# Editing an antibody Fv against LSm6

The target is the U6 snRNA-associated Sm-like protein LSm6 from Saccharomycetales.

Target sequence: MDTEEQKKTTNSVANYLSGITSSPVIVKLNNGFEYHGILSSIDGFMNIVLEKCSEQVGSKVVKNYNELFLRGNNVMYISQA

Starting Fv, numbered sequentially along each chain: VH: QVQLVQSGAEVKKPGASVKVSCKASGYNFADSFINWVRQAPGQGLEWMGWIYPKLGTTDYAQKVQGRVTMTADTSTSTAYMDLRSLRSDDTAVYYCAREIYRRPWEGLDVWGQGTTVTVSS VL: DIVMTQTPLSLSVTPGQPASISCKSSQSLVNITGYTLLYWYLQKPGQPPQLLIYEVSNRFSGVPDRFSGSGSGTDFTLKISRVEAEDVGIYYCMQDRETPMTFGQGTKVEIK

Backbone model:
């Protein structure tokens, strides 16, 4: 039960991440900055590469990046856009 | 059929403003960039900026920063480029072009027919 | 800004013969995830530009297979295996590795 339940949960997370790769996402950092871009890469430590993304603070765009690396330890969450 | 249809030619004096429209059809307008590219007579292509209609986010070329505003109305599937304080070297054909916001990055895959803006004293 | 340099600027070709256009960038067009963001457009007389090739070598939908792109890093080539009358126009390379997007100065292809 526990092993199969853990495997199901792991597969669900992997399926979610696979399903949002190459699509628009929002990444919220612990410092309150939001990044809206295309998820190009994500690893098991939540290290993230975004493409064509905007950096936003309180819905105001501060800067745009053709690509951006975000360190996983700064990430609060990632969601579909 | 995916299509971008632009507003008609404009003749302006230096110091005036121009607002070019770009009406999209045949795809989900909100989900793709609209880029603006201009071409002075006998010259090459110069990128001016883009707008992402879903979020209203923009990025402008430094050369036109401060004089350009790009907007989009998702209810009418229309993008706009407003260029102010016109100079004679703003004389060009202005194109809107779609850039799909997903991988693979195909570039500017659909272009409007162009809008000629002539700035003369 | 990334400077895109095309050679030649003008090319006069006998129908049915090959043509080759070079594009060089002032810095690498390879992004973090290993894609190379180099594009080719054709502007036929009196028309807006049209996309031919994306990401170096991929033909856009509807582009004939006589068009091929190649290259890596900073050096790129567009080849037309057999030039036809409808291929007349100005060819531009473009980079989207970083903002601003920049174009080469164009290569005018004419029929002799």
């Amino acid at each position: 039960m526990d092993t199969e339940e853990q495997k199901k949960t792991t597969n669900s997370v992997a399926n979610y991440l696979s399903g949002i790769t190459s699509s628009p996402v929002i990444v919220k950092l612990n410092n309150g900055f939001e990044y809206h871009g295309i998820l190009s890469s994500i690893d098991g430590f939540m290290n993230i590469v975004l493409e064509k993304c905007s950096e936003q603070v309180g819905s105001k765009v501060v800067k745009n990046y053709n690509e951006l690396f975000l360190r996983g330890n700064n990430v609060m969450y990632i969601s579909q856009a | 059929q995916v299509q971008l249809v632009q507003s008609g030619a404009e003749v302006k004096k230096p110091g005036a403003s121009v607002k070019v429209s770009c009406k999209a059809s045949g795809y989900n307008f909100a989900d793709s960039f609209i880029n603006w590219v201009r071409q002075a007579p006998g010259q090459g292509l110069e990128w001016m900026g883009w707008i992402y209609p879903k979020l209203g986010t923009t990025d402008y070329a430094q050369k036109v920063q401060g004089r350009v505003t790009m907007t989009a109305d998702t209810s009418t599937s229309t993008a706009y480029m407003d260029l102010r304080s016109l100079r004679s070297d703003d004389t060009a054909v202005y194109y809107c072009a779609r850039e799909i916001y997903r991988r693979p990055w195909e570039g500017l895959d659909v272009w409007g027919q162009g809008t000629t803006v002539t700035v003369s004293s | 800004d990334i400077v895109m340099t095309q050679t030649p600027l003008s090319l006069s070709v006998t129908p049915g013969q090959p043509a080759s256009i070079s594009c060089k960038s002032s810095q690498s067009l390879v992004n973090i995830t290993g894609y190379t963001l180099l594009y080719w457009y054709l502007q036929k007389p009196g028309q807006p530009p049209q996309l031919l090739i994306y990401e170096v070598s991929n033909r856009f939908s509807g582009v004939p297979d006589r068009f091929s792109g190649s290259g890596s890093g900073t050096d790129f080539t567009l080849k037309i295996s057999r030039v036809e009358a409808e291929d007349v126009g100005i060819y531009y390379c473009m980079q989207d590795r970083e903002t601003p997007m920049t174009f080469g100065q164009g290569t005018k292809v004419e029929i002799k």

All structures and effects on binding are computed from a model's assessment of the interface, not measured.

## Round 1: light R97Q and E98D

In CDR-L3, light R97 forms a salt bridge with target E67 and a backbone hydrogen bond to target N66, which light E98 only grazes. With glutamine and aspartate in their places, predicted affinity falls sharply. No reliable pose emerges. Losing the salt bridge is a plausible cause, but the edits cannot be judged separately.

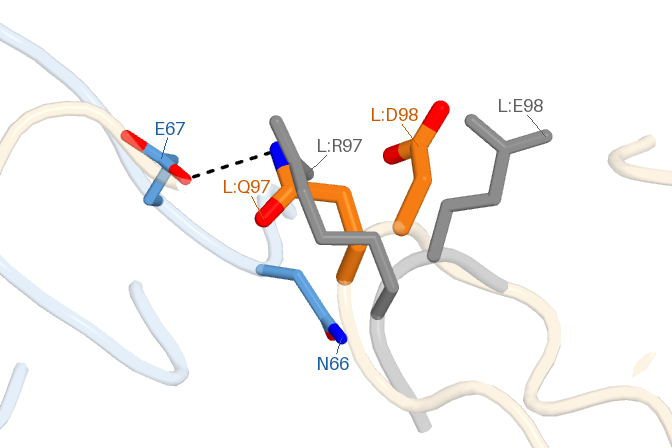
Light R97Q and E98D beside target N66 and E67, with old side chains gray, new ones orange and target residues blue. These views use one predicted model apiece and draw its polar contacts as dashes; the text follows the consensus of the predictions, so the two can differ.

## Round 2: heavy D59Y

Tyrosine replaces heavy D59, a CDR-H2 residue resting against target N64. The predicted effect is strongly negative. The complex is too uncertain to assign contacts, though the ring may need more room than this site offers.

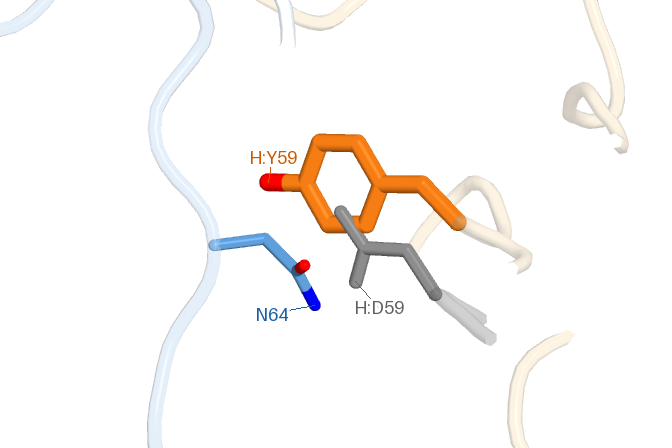
Heavy D59Y beside target N64.

## Round 3: heavy R102Q

Heavy R102 in CDR-H3, which only brushes target S22 and I38, becomes glutamine. Predicted binding is greatly reduced. The Fv has no dependable placement, and the arginine's faint contacts do not explain so large a loss.

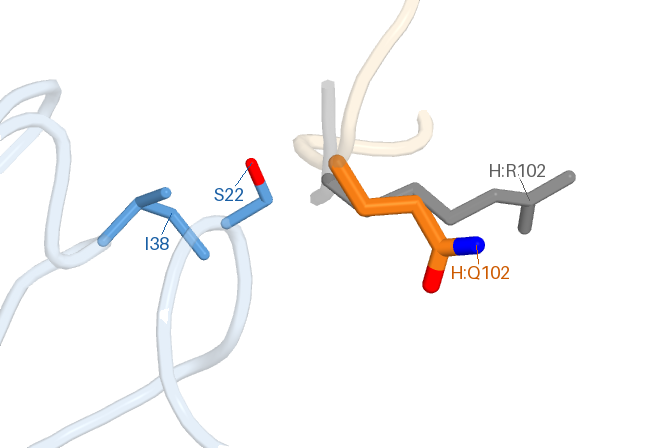
Heavy R102Q, overlaid on the template's pose, near target S22 and I38.

## Round 4: light D96A

Light D96 in CDR-L3 pairs with the charge of target K52 and hydrogen-bonds through its backbone to target N66. Trimming it to alanine leaves predicted binding essentially unchanged, and the edit is not kept. Alanine makes no steady contact, light R97 and T99 lose their hydrogen bonds to target N66, and heavy D59 leaves target N64. These interactions appear dispensable here.

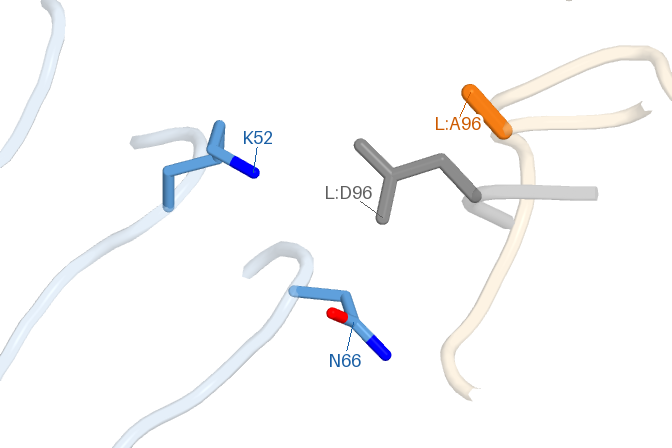
Light D96A with target K52 and N66.

## Round 5: heavy R103Y

This edit puts tyrosine at heavy R103, a CDR-H3 residue salt-bridged to target E51. It is expected to reduce affinity severely. No trustworthy pose results, probably because a neutral ring cannot replace arginine's attraction to the carboxylate.

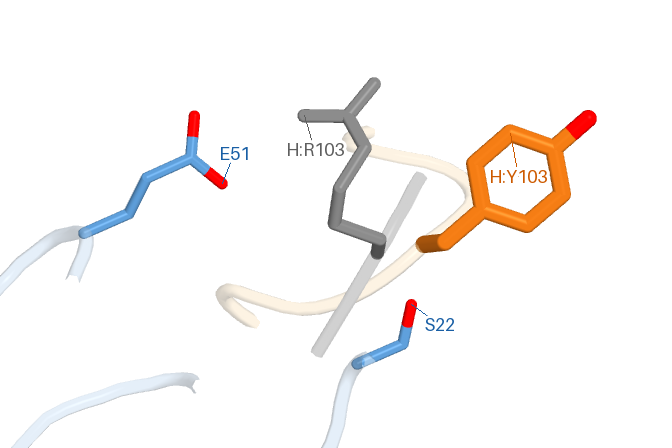
Heavy R103Y, overlaid on the template's pose, near target S22 and E51.

## Round 6: heavy F33E and light I32Y

Heavy F33 in CDR-H1 lies against target K52, while light I32 in CDR-L1 touches target E67 and bonds to it through the backbone. Changing them to glutamate and tyrosine is predicted to be very harmful. The new contacts are unresolved. Either removing the ring beside the lysine or crowding the light-chain loop could be responsible.

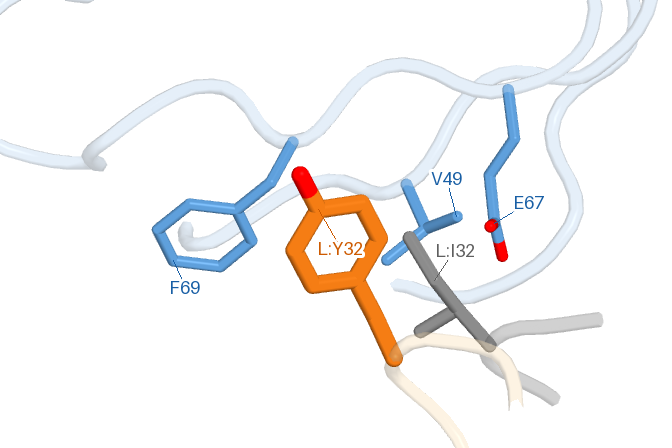
Light I32Y among target V49, E67 and F69.

## Round 7: heavy L55I

Heavy L55 in CDR-H2, which leans on target H36, becomes its isomer isoleucine. Predicted affinity holds about level, and the template keeps leucine. Isoleucine instead skims target S54, Q56 and V61, while heavy D59 loses contact with target N64. The exact packing here seems to matter little.

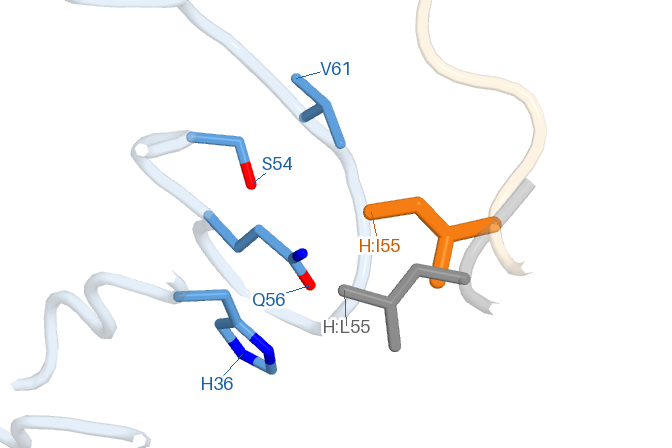
Heavy L55I with target H36, S54, Q56 and V61.

## Round 8: heavy W105K and light R97H

Lysine replaces heavy W105 in CDR-H3, which covers target I38, E51 and K52 and hydrogen-bonds to that glutamate. Histidine replaces light R97, the partner of target N66 and E67. Predicted affinity falls steeply, and no credible pose remains. Histidine is short and mostly neutral, so it probably forfeits the salt bridge, although the lysine's share of the loss is unknown.

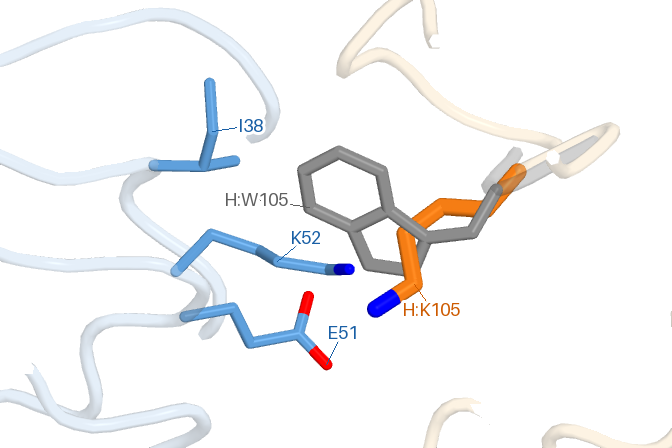
Heavy W105K, overlaid on the template's pose, near target I38, E51 and K52.

## Round 9: heavy F33D and W105N

Heavy F33 and W105, the aromatic residues against target K52, become aspartate and asparagine. The predicted effect is heavily negative. The model cannot place this variant with confidence. Such short polar side chains may leave the surface around target E51 and K52 uncovered, but neither edit is isolated.

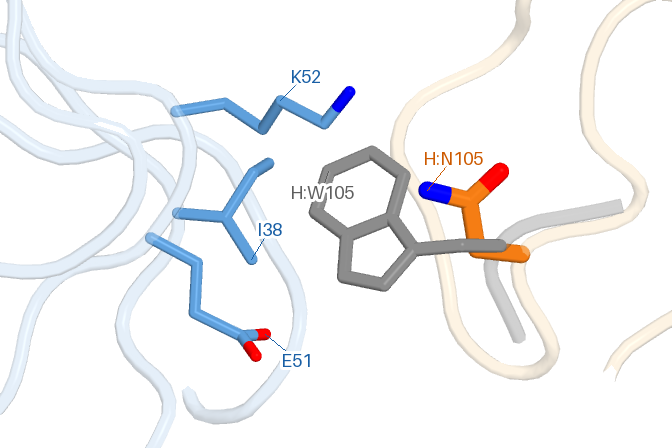
Heavy W105N, overlaid on the template's pose, near target I38, E51 and K52.

## Round 10: heavy Y101G

Heavy Y101 in CDR-H3 nestles among target P24, G37, I38 and K52, hydrogen-bonding to the backbone of target I38 and K52. With glycine there, predicted binding is drastically reduced. No clear pose survives. The edit removes the whole side chain and may loosen the loop, suggesting that the tyrosine is an anchor.

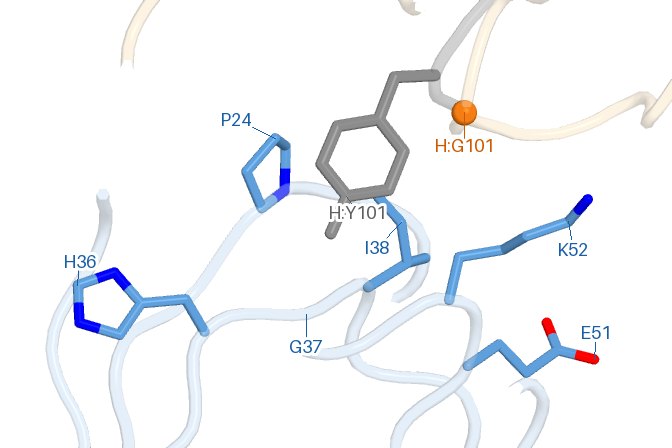
Heavy Y101G, overlaid on the template's pose, with target P24, H36, G37, I38, E51 and K52.

## Round 11: heavy R102M

Methionine now takes the place of heavy R102, in marginal contact with target S22 and I38. The edit is predicted to be highly harmful, and the pose is uncertain. Since polar and hydrophobic neutral replacements both fare badly, arginine's charge or its influence on loop shape may matter. The contacts alone give no explanation.

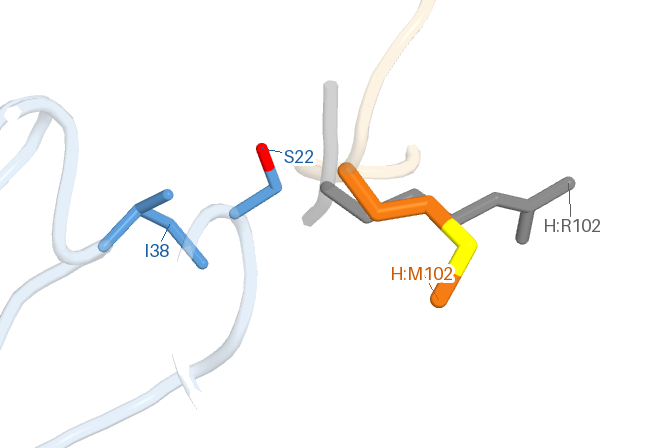
Heavy R102M, overlaid on the template's pose, near target S22 and I38.

## Round 12: light M101Q

Light M101 in CDR-L3, just within reach of target K52, becomes glutamine. Predicted binding is improved, and this variant becomes the template. Glutamine also only grazes the lysine, and heavy D59 loses its contact with target N64. An amide may suit these charged surroundings better than a thioether, but the contacts do not account for the gain.

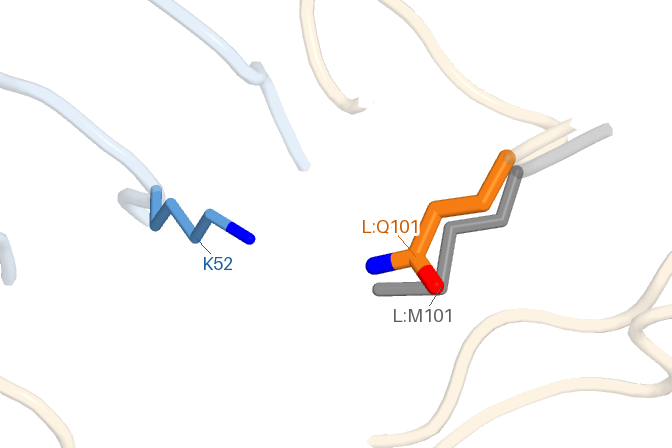
Light M101Q beside target K52.

## Round 13: heavy Y101F and light R97A

In the new template, heavy Y101 sits against target G37, I38 and K52 and bonds to the lysine's backbone, while light R97 still engages target N66 and E67. Substituting phenylalanine and alanine is expected to reduce affinity greatly. The resulting geometry is unreliable. Loss of the tyrosine hydroxyl, the arginine's salt bridge or both could explain this.

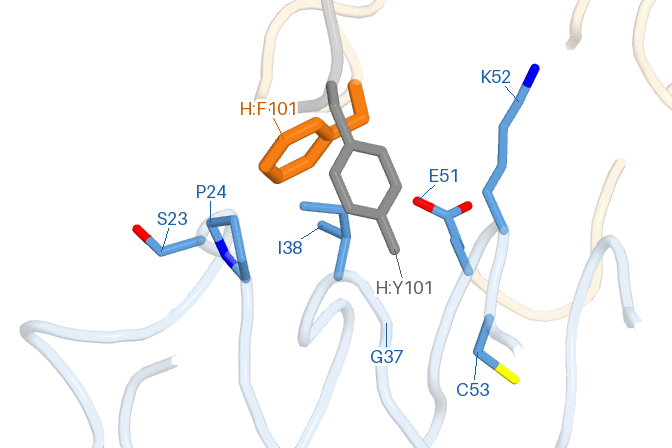
Heavy Y101F, overlaid on the template's pose, with target residues including G37, I38 and K52.

## Round 14: heavy W105R and light I32L

Arginine replaces heavy W105 over target I38, E51 and K52, and leucine replaces light I32 beside target E67. Predicted affinity rises markedly, and both edits join light M101Q in the template.

Heavy R105 gives up target I38 but stays against target E51 and K52, forming a salt bridge with the glutamate despite the lysine's nearby positive charge. Light L32 keeps the interactions with target E67 and also reaches target V49. Elsewhere, heavy Y101 gains a hydrogen bond to the backbone of target H36, light T33 settles against target S40, and light D96 loses its salt bridge to target K52. The gain may come from the new charge pairing, the added hydrophobic contact or both.

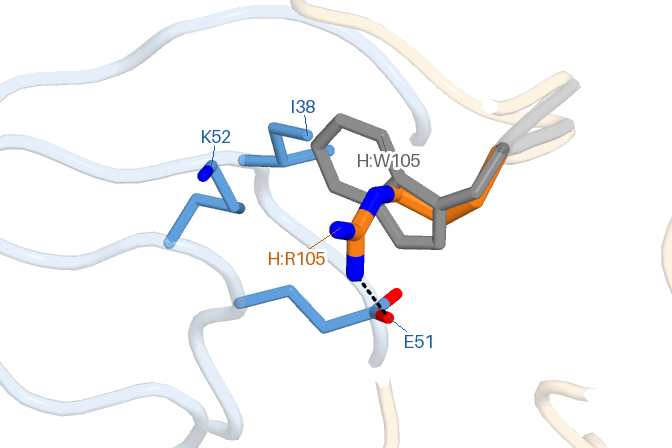
Heavy W105R with target I38, E51 and K52.

## Round 15: heavy L55F and light N31D

Heavy L55, against target H36, becomes phenylalanine, and light N31 in CDR-L1, hydrogen-bonded to target E51, becomes aspartate. Predicted binding is much reduced, so the template stands. Phenylalanine retains the histidine contact, whereas aspartate loses the hydrogen bond and brings negative charge close to target E51 and E67. Repulsion is the likelier cause, though the larger ring may contribute.

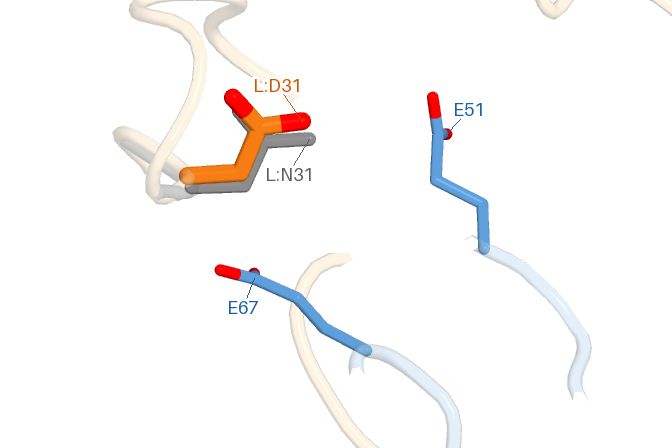
Light N31D near target E51 and E67.

## The design with heavy W105R, light I32L and light M101Q

The best design overall carries these three edits, with a confidently modelled interface and predicted binding far better than at the start.

Final sequence: VH: QVQLVQSGAEVKKPGASVKVSCKASGYNFADSFINWVRQAPGQGLEWMGWIYPKLGTTDYAQKVQGRVTMTADTSTSTAYMDLRSLRSDDTAVYYCAREIYRRPREGLDVWGQGTTVTVSS VL: DIVMTQTPLSLSVTPGQPASISCKSSQSLVNLTGYTLLYWYLQKPGQPPQLLIYEVSNRFSGVPDRFSGSGSGTDFTLKISRVEAEDVGIYYCMQDRETPQTFGQGTKVEIK

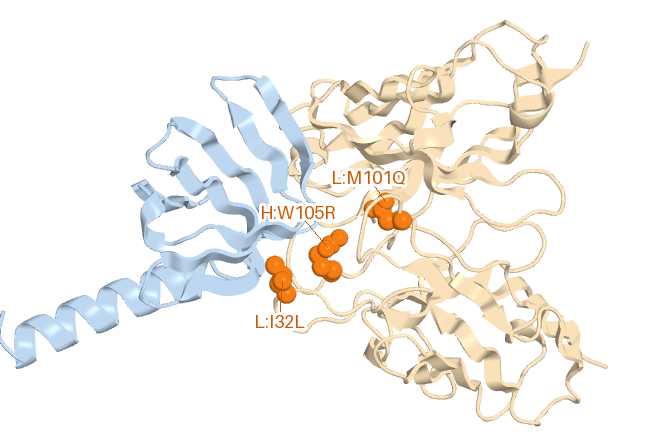
The final complex, with the target pale blue, the binder pale orange and side chains that differ from the start as orange spheres.

## What the predictions favor against LSm6

The predictions favor positive charges and hydrogen-bond donors facing the target's glutamates. Target E51 is met by heavy R103, heavy R105 and the neutral amide of light N31, and target E67 by light R97. Every variant lacking light R97 fares poorly, though each carries a second edit. Heavy R102 is also favored, despite making little contact.

For packing, the predictions favor tyrosine at heavy 101, with a ring to lie against target G37, I38 and K52 and a hydroxyl able to bond to backbone. Heavy F33 against target K52 and light L32 against target V49 are supported only by paired edits. Glutamine is preferred to methionine at light 101, while light 96 tolerates alanine and heavy 55 tolerates isoleucine.

The changes to avoid, on these predictions, are neutralizing the interface arginines, stripping the side chain from heavy 101 and placing a bulky ring at heavy 59. Less certainly, they include short polar residues at heavy 33 and 105 together, and an acid at light 31 beside target E51 and E67.